The target was the recombination protein RecR from Parabacteroides distasonis: MNQRYPSALLENAVNELASLPGVGRKTALRLALYMLRRDVGYTENFAAALVALRRDVKYCKVCHNICDDEVCSICANPSRDHSLVCVVENIKEVMAIENTGQFRGVYHVLGGIISPMDGIGPGDLRIDSLVRRVAEGEVKEIILALSTTMEGDTTNFFIYRKLSGYDVRISVIARGVSIGDEIEYADEITLGRSIINRTEFNLTSSNS

The starting design was a 70-residue minibinder: DEEEREERREEYLKVFDELLEELEEMMEEMEEELENEEGNREEAREEMRMMRRLLRRIRQQYMRILRARQ

Computed backbone of the complex, before any changes:
Amino acid sequence: MNQRYPSALLENAVNELASLPGVGRKTALRLALYMLRRDVGYTENFAAALVALRRDVKYCKVCHNICDDEVCSICANPSRDHSLVCVVENIKEVMAIENTGQFRGVYHVLGGIISPMDGIGPGDLRIDSLVRRVAEGEVKEIILALSTTMEGDTTNFFIYRKLSGYDVRISVIARGVSIGDEIEYADEITLGRSIINRTEFNLTSSNS
Amino acid sequence: DEEEREERREEYLKVFDELLEELEEMMEEMEEELENEEGNREEAREEMRMMRRLLRRIRQQYMRILRARQ
């Protein structure tokens, strides 16, 4: 019953903080009161960083990874193997795979997986841009590093079908990652081994 | 709104119908190759098992769309 706030300013700040996933109203209140103990400059810098992120962040025009420029530092790096593209759901997977130190190729970030329950169809994903990227002829191999869920398997097959008319090898990360596990929860050693030991995704041996 | 949800449902069903049809055609071709060729049976069996698993999982998603009101 003591949810009444002595100030509309405090209540509004708490409401905004509590809108974040995993942040309850008690935690939001603690965070708001902490900010009040700091000087105004702290809060101004905090707010400016969030606003700049939301307004000014860019997505690589090649792979759609988050970056500060038109092309991300990975795609712009000539030492990377640009013929080898690892397809991931989200930015977090790029970060996780990079942390292994085991991957020398470049990425393609789909922005999700096909998920009817979440209202995500193929047109909501960066699949058409992946196909165009392969059609340009530089890509020789696609590594599918999506969830091993039903949705991930469906998305893998959809991408496989879309790429069937192109001369490109398609592989999936190795079986070291448990079925149903999200790739972001795999440890670095397991993830690195899965990329190294990837399995060719070929559904028709007669075309080999 | 309701019209938009129905359009997306139809879009999903069309995508899944195409995936299922294509996968079934690929499996039929593989079965014919298995009947006519002996030298690559182990690889063909693994590919067939993978295709059957995919078929089951895609069918399950298709049935969820048909049954669930979303």

The site on RecR comprised a glycine-rich stretch from Pro116 to Asp124, a helix presenting Met150, Asp153, Thr154, Phe157, Phe158 and Arg161, and the C-terminal tail around Leu203. The binder's first helix lay along the glycine-rich stretch and the two phenylalanines, while its second met the tail and the surface around Met150. Structures and outcomes alike were computed: a structure prediction model's assessment of the interface decided each effect, and nothing was measured in a laboratory. Each mutant was made from, and compared with, the best design so far, called the template.

The first mutant combined L19W, E33F and M51V. Binder Leu19 had rested against target Phe157, Phe158 and Arg161, Met51 had grazed target Leu203, and Glu33 had no steady partner. The combination was expected to reduce affinity and was dropped. It could not be placed reliably on RecR. Tryptophan may have been too large for the leucine's space, but no replacement could be blamed individually.

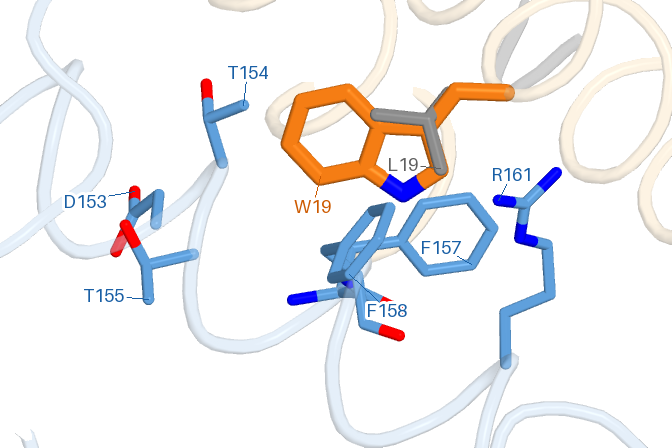
L19W, laid onto the earlier pose, is shown near target Phe157, Phe158 and Arg161, with the old side chain gray, the new one orange and target residues blue. Only one of the repeated predictions is pictured each time, with dashes for its possible hydrogen bonds; some don't hold up in repeat predictions, and the text doesn't count them.

V15F replaced a first-helix valine that touched target Pro122 and Phe158. This mutant was expected to enhance affinity and became the template. Binder Phe15 kept both partners and reached target Ile114, while binder Met26 gained contact with target Arg161. The larger ring probably covered hydrophobic surface beyond the valine's reach.

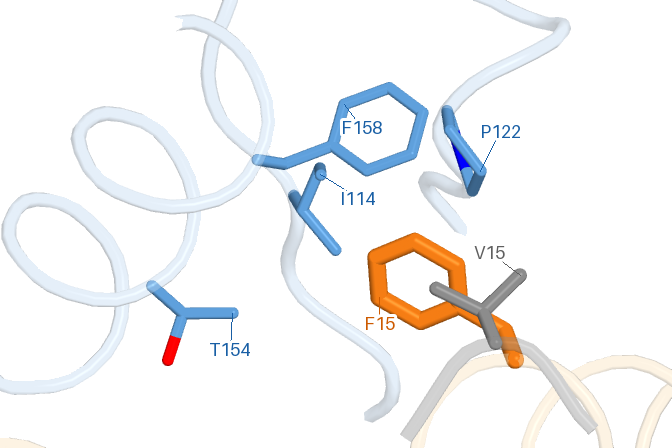
V15F is shown with target Ile114, Pro122 and Phe158.

E22K reversed the charge of a first-helix glutamate that formed a salt bridge with target Arg161. Predicted affinity was essentially unchanged, and the template was retained. The binder adopted a different pose, with its Lys22 against target Pro122. That rearrangement may have compensated for the lost ion pair.

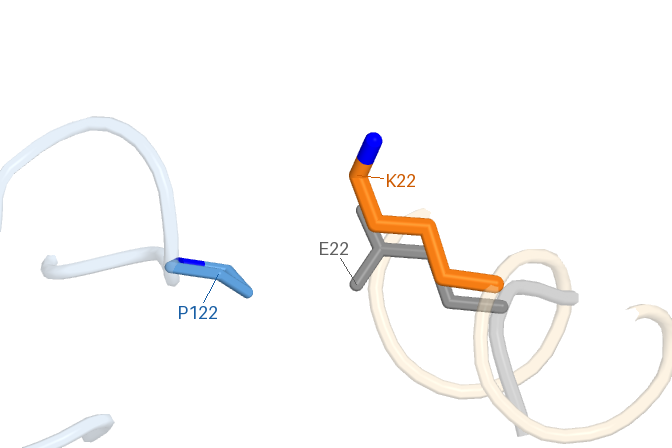
E22K is shown beside target Pro122, with the old binder laid onto the new pose.

In the second helix, I58V shortened an isoleucine that lay against target Phe157. The expected effect was to reduce affinity, so Ile58 stayed. No dependable pose emerged, but the loss of one methyl group may have loosened the fit against the aromatic ring.

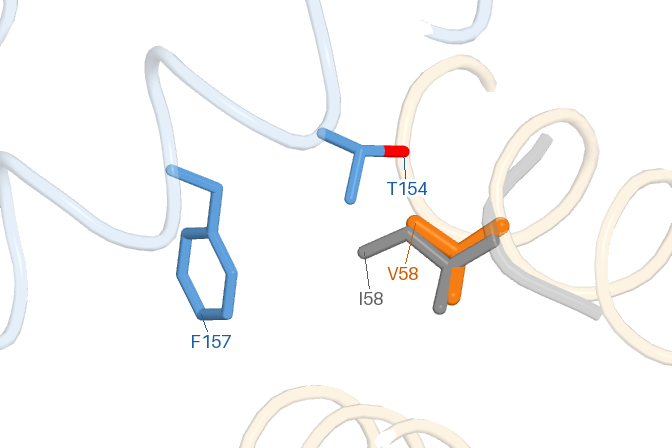
I58V is shown with target Thr154 and Phe157.

R64Q removed a positive charge from the second helix, where the template's arginine only brushed target Met150 and Glu151. The replacement was expected to enhance affinity and was carried forward. Binder Gln64 lightly touched target Met117 and Met150. Elsewhere, binder Tyr12 lost its hydrogen bond to the backbone of target Ile120, and binder Glu47 lost its hold on target Ser205. These contacts did not explain the gain.

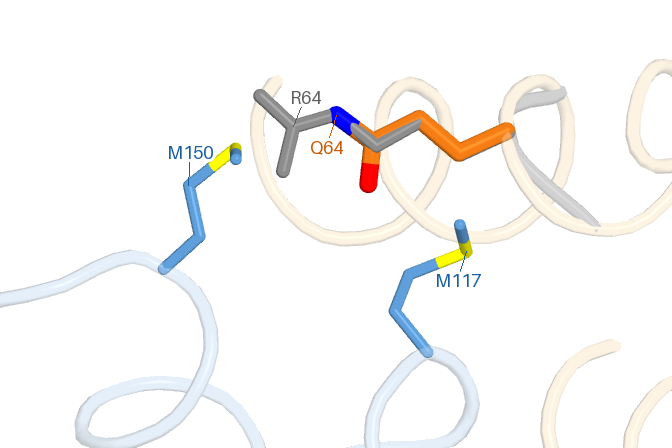
R64Q is shown near target Met117 and Met150, with the old binder laid onto the new pose.

E22Y put an aromatic ring in place of the glutamate paired with target Arg161. It was expected to reduce affinity sharply and was discarded. The model found no convincing pose. Since lysine had been tolerated here, the missing salt bridge was unlikely to be the whole cause; perhaps the bulky ring also prevented a compensating fit.

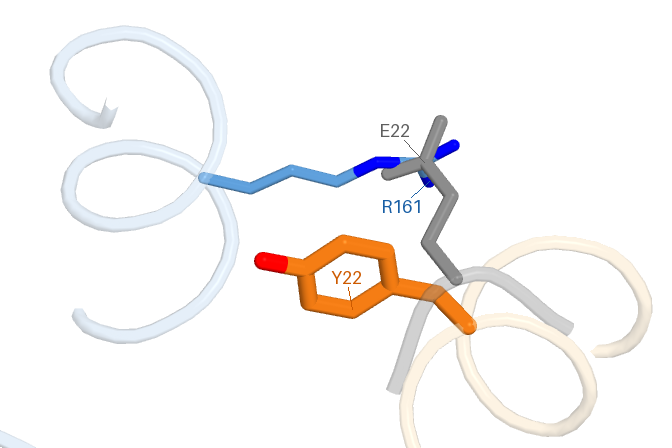
E22Y is shown with target Arg161.

Y12F removed the hydroxyl from a first-helix tyrosine that touched target Pro116 and Gly119 and hydrogen-bonded to the latter's backbone. Enhanced affinity was predicted, and this mutant became the template. Binder Phe12 gave up the hydrogen bond but lay against target Pro116, Gly119, Ile120 and Gly121. With no hydroxyl to accommodate, the ring probably settled more fully onto the backbone that the glycines left exposed.

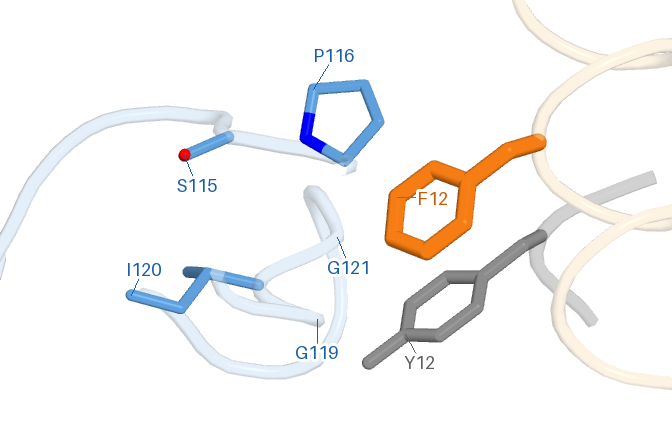
Y12F is shown with target Pro116, Gly119, Ile120 and Gly121.

E47W, Q61R and I65W enlarged three side chains of the second helix. Binder Glu47 had no steady contact, Gln61 touched target Met150 and hydrogen-bonded to target Thr154, and binder Ile65 rested on target Pro116. Together the replacements were expected to reduce affinity greatly, and none was kept. No reliable pose was obtained. Crowding or loss of the glutamine's hydrogen bond was plausible, but the effects could not be separated.

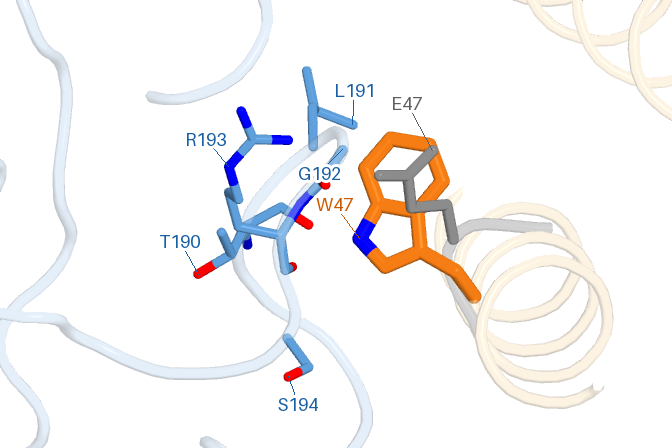
E47W, laid onto the earlier pose, is shown near target Thr190 through Ser194.

E29Q neutralized a first-helix glutamate with no lasting contact with RecR. Little change in affinity was expected, and the template stood. The glutamine likewise found no partner, which suggested that this position lay outside the interface.

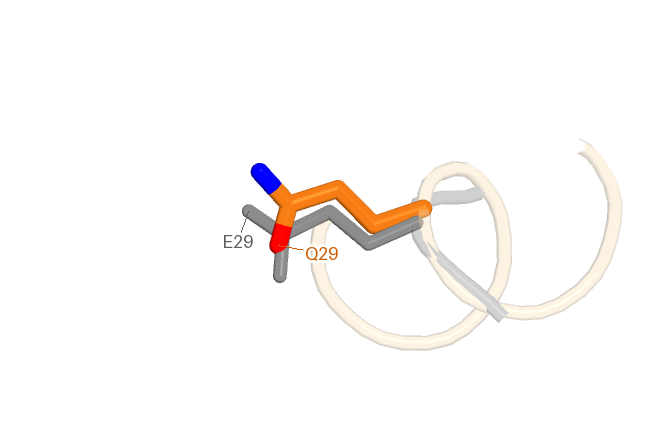
E29Q is shown with the old binder laid onto the new pose and no target residue near enough to draw.

Another mutant combined F12M, F16Y and E43R. Binder Phe12 had covered the glycine-rich stretch, Phe16 had touched target Pro116 and Thr154, and binder Glu43 had no steady partner. This set was expected to reduce affinity and was not adopted. Met12 retained target Pro116 and Gly119 but lost Ile120 and Gly121, while binder Tyr16 kept its predecessor's partners. Binder Arg43 formed a salt bridge with target Glu200, and binder Ile58 reached target Thr154. The lost ring at position 12 or the added hydroxyl at 16 may have outweighed these gains, though neither was tested alone.

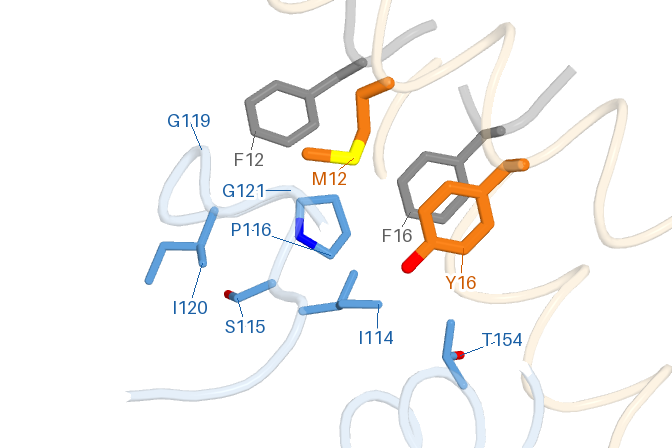
F12M and F16Y are shown with target Pro116, Gly119, Ile120, Gly121 and Thr154.

M51V was then made alone, at a second-helix methionine that had no steady contact in this template. It was expected to leave affinity about the same and was set aside. Binder Val51 and Met30 both reached target Leu203, while binder Met26 lost target Arg161, changes that may have balanced out. The result pointed toward L19W or E33F as the first mutant's liability, although the template had since changed.

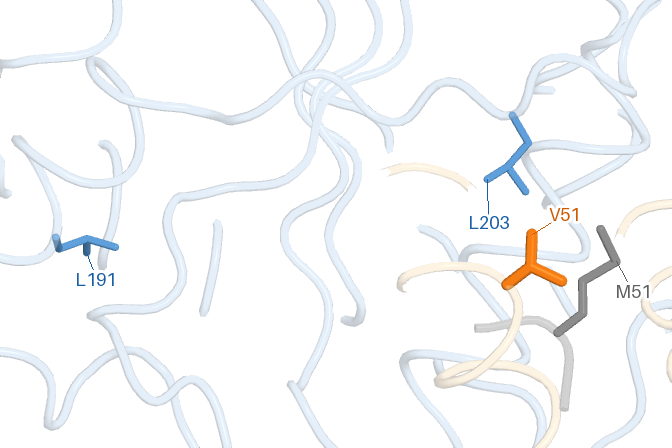
M51V is shown with target Leu191 and Leu203.

R53H exchanged a second-helix arginine that made no consistent contact in the template. No appreciable change in affinity was predicted, and the arginine remained. Binder His53 hydrogen-bonded to target Asp153, but such a bond may only have repaid the cost of displacing water from the two polar groups.

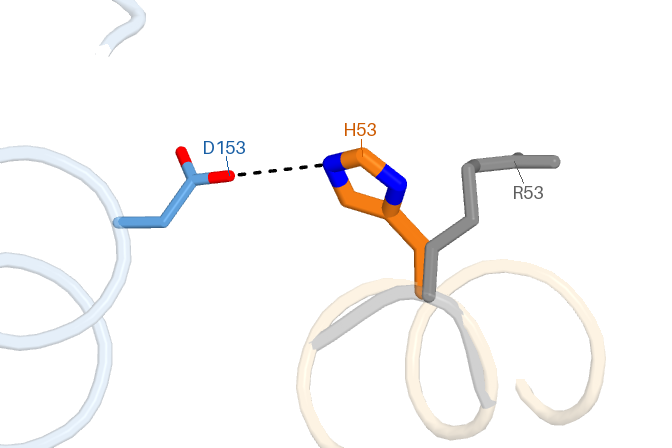
R53H is shown beside target Asp153, with the old binder laid onto the new pose.

F16L replaced the first-helix ring that bore on target Pro116 and Thr154. A large reduction in affinity was expected, and Phe16 was kept. The leucine lost Pro116 and only skimmed Thr154, although binder Gln61 and Ala68 gained contacts with target Pro116 and Met117, respectively. Hydrophobicity alone seemed insufficient: the ring's size and shape were probably needed to span these two parts of the site.

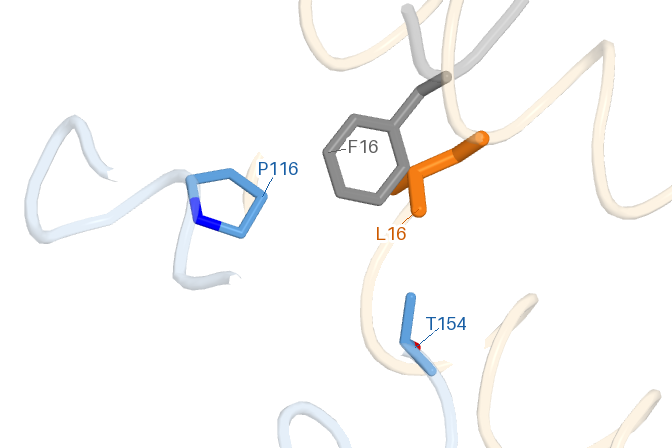
F16L is shown with target Pro116 and Thr154.

Near the start of the first helix, R8H altered an arginine that formed a salt bridge with target Asp124 and a hydrogen bond to the backbone of target Gly119. The mutant was expected to reduce affinity and was rejected. His8 held no steady contact, though binder Phe12 picked up target Ser115. Shorter and mostly uncharged, histidine presumably could not reproduce either polar interaction.

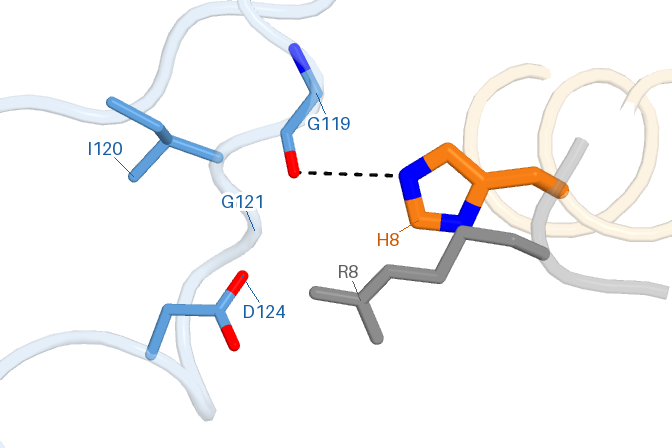
R8H is shown with target Gly119 and Asp124.

L23A trimmed a first-helix leucine that leaned on target Phe157. The prediction was for reduced affinity, leaving the template as it was. Ala23 still touched that ring, and binder Met30 gained target Leu203. The contact thus survived, but a lone methyl group probably buried less of the aromatic surface.

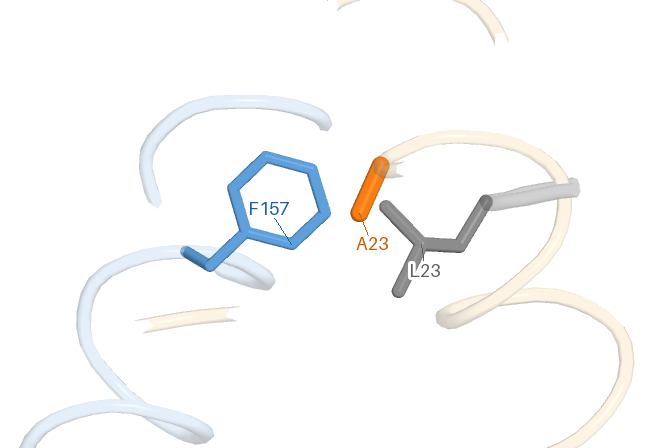
L23A is shown with target Phe157.

E47Q, Q60A and M63R were made together in the second helix. Of the old residues, only Gln60 had a steady partner, target Met150. The combination was expected to enhance affinity and became the template. Binder Gln47 lay against target Asn202 and Leu203 and hydrogen-bonded to the Asn202 backbone, while binder Met30 reached target Thr204. Binder Ala60 scarcely met Met150, and Arg63 found no partner. A better hold on the target's tail was a plausible cause, since an amide can donate a hydrogen bond where a carboxylate cannot, but no single replacement could be credited.

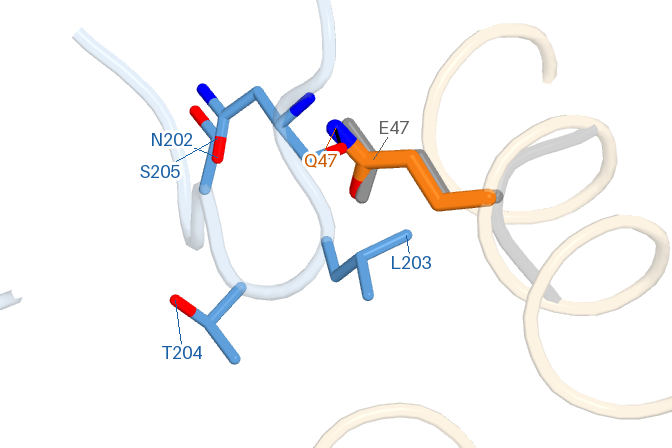
E47Q is shown near target Asn202 through Ser205, with the old binder laid onto the new pose.

This mutant was the best design overall, carrying Y12F, V15F, E47Q, Q60A, M63R and R64Q. Its interface was modelled with confidence, and its expected affinity was far above that of the start. Its sequence was: DEEEREERREEFLKFFDELLEELEEMMEEMEEELENEEGNREEAREQMRMMRRLLRRIRAQYRQILRARQ

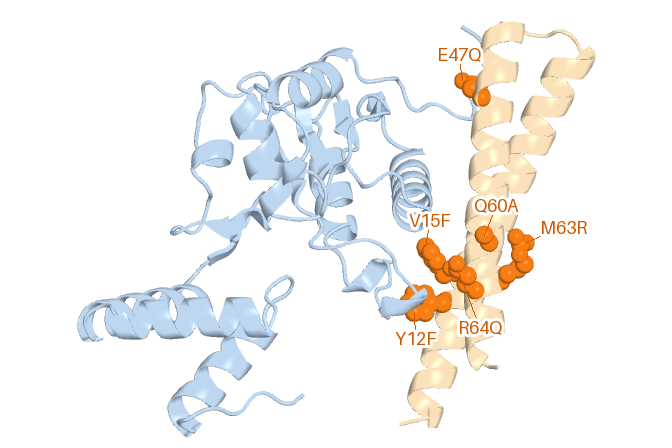
The final complex is shown with RecR pale blue, the binder pale orange and the side chains that differ from the start as orange spheres.

Against RecR, the predictions favored a first helix with phenylalanines at position 12, over the target's glycine-rich stretch, at 15, against target Ile114, Pro122 and Phe158, and at 16, across target Pro116 and Thr154. Around target Phe157 they favored full-sized aliphatic side chains, binder Leu23 and Ile58, with Leu19, Met26 and Leu54 alongside. Among polar contacts, they favored arginine at position 8 for target Asp124. The best model also paired binder Glu22 with target Arg161, binder Arg57 with target Asp153, binder Gln61 with target Thr154 and binder Gln47 with the tail, although the separate worth of these pairings was not established. The predictions argued against shrinking positions 8, 16, 23 or 58, placing tyrosine at 22, or loading the interface with several bulky replacements at once.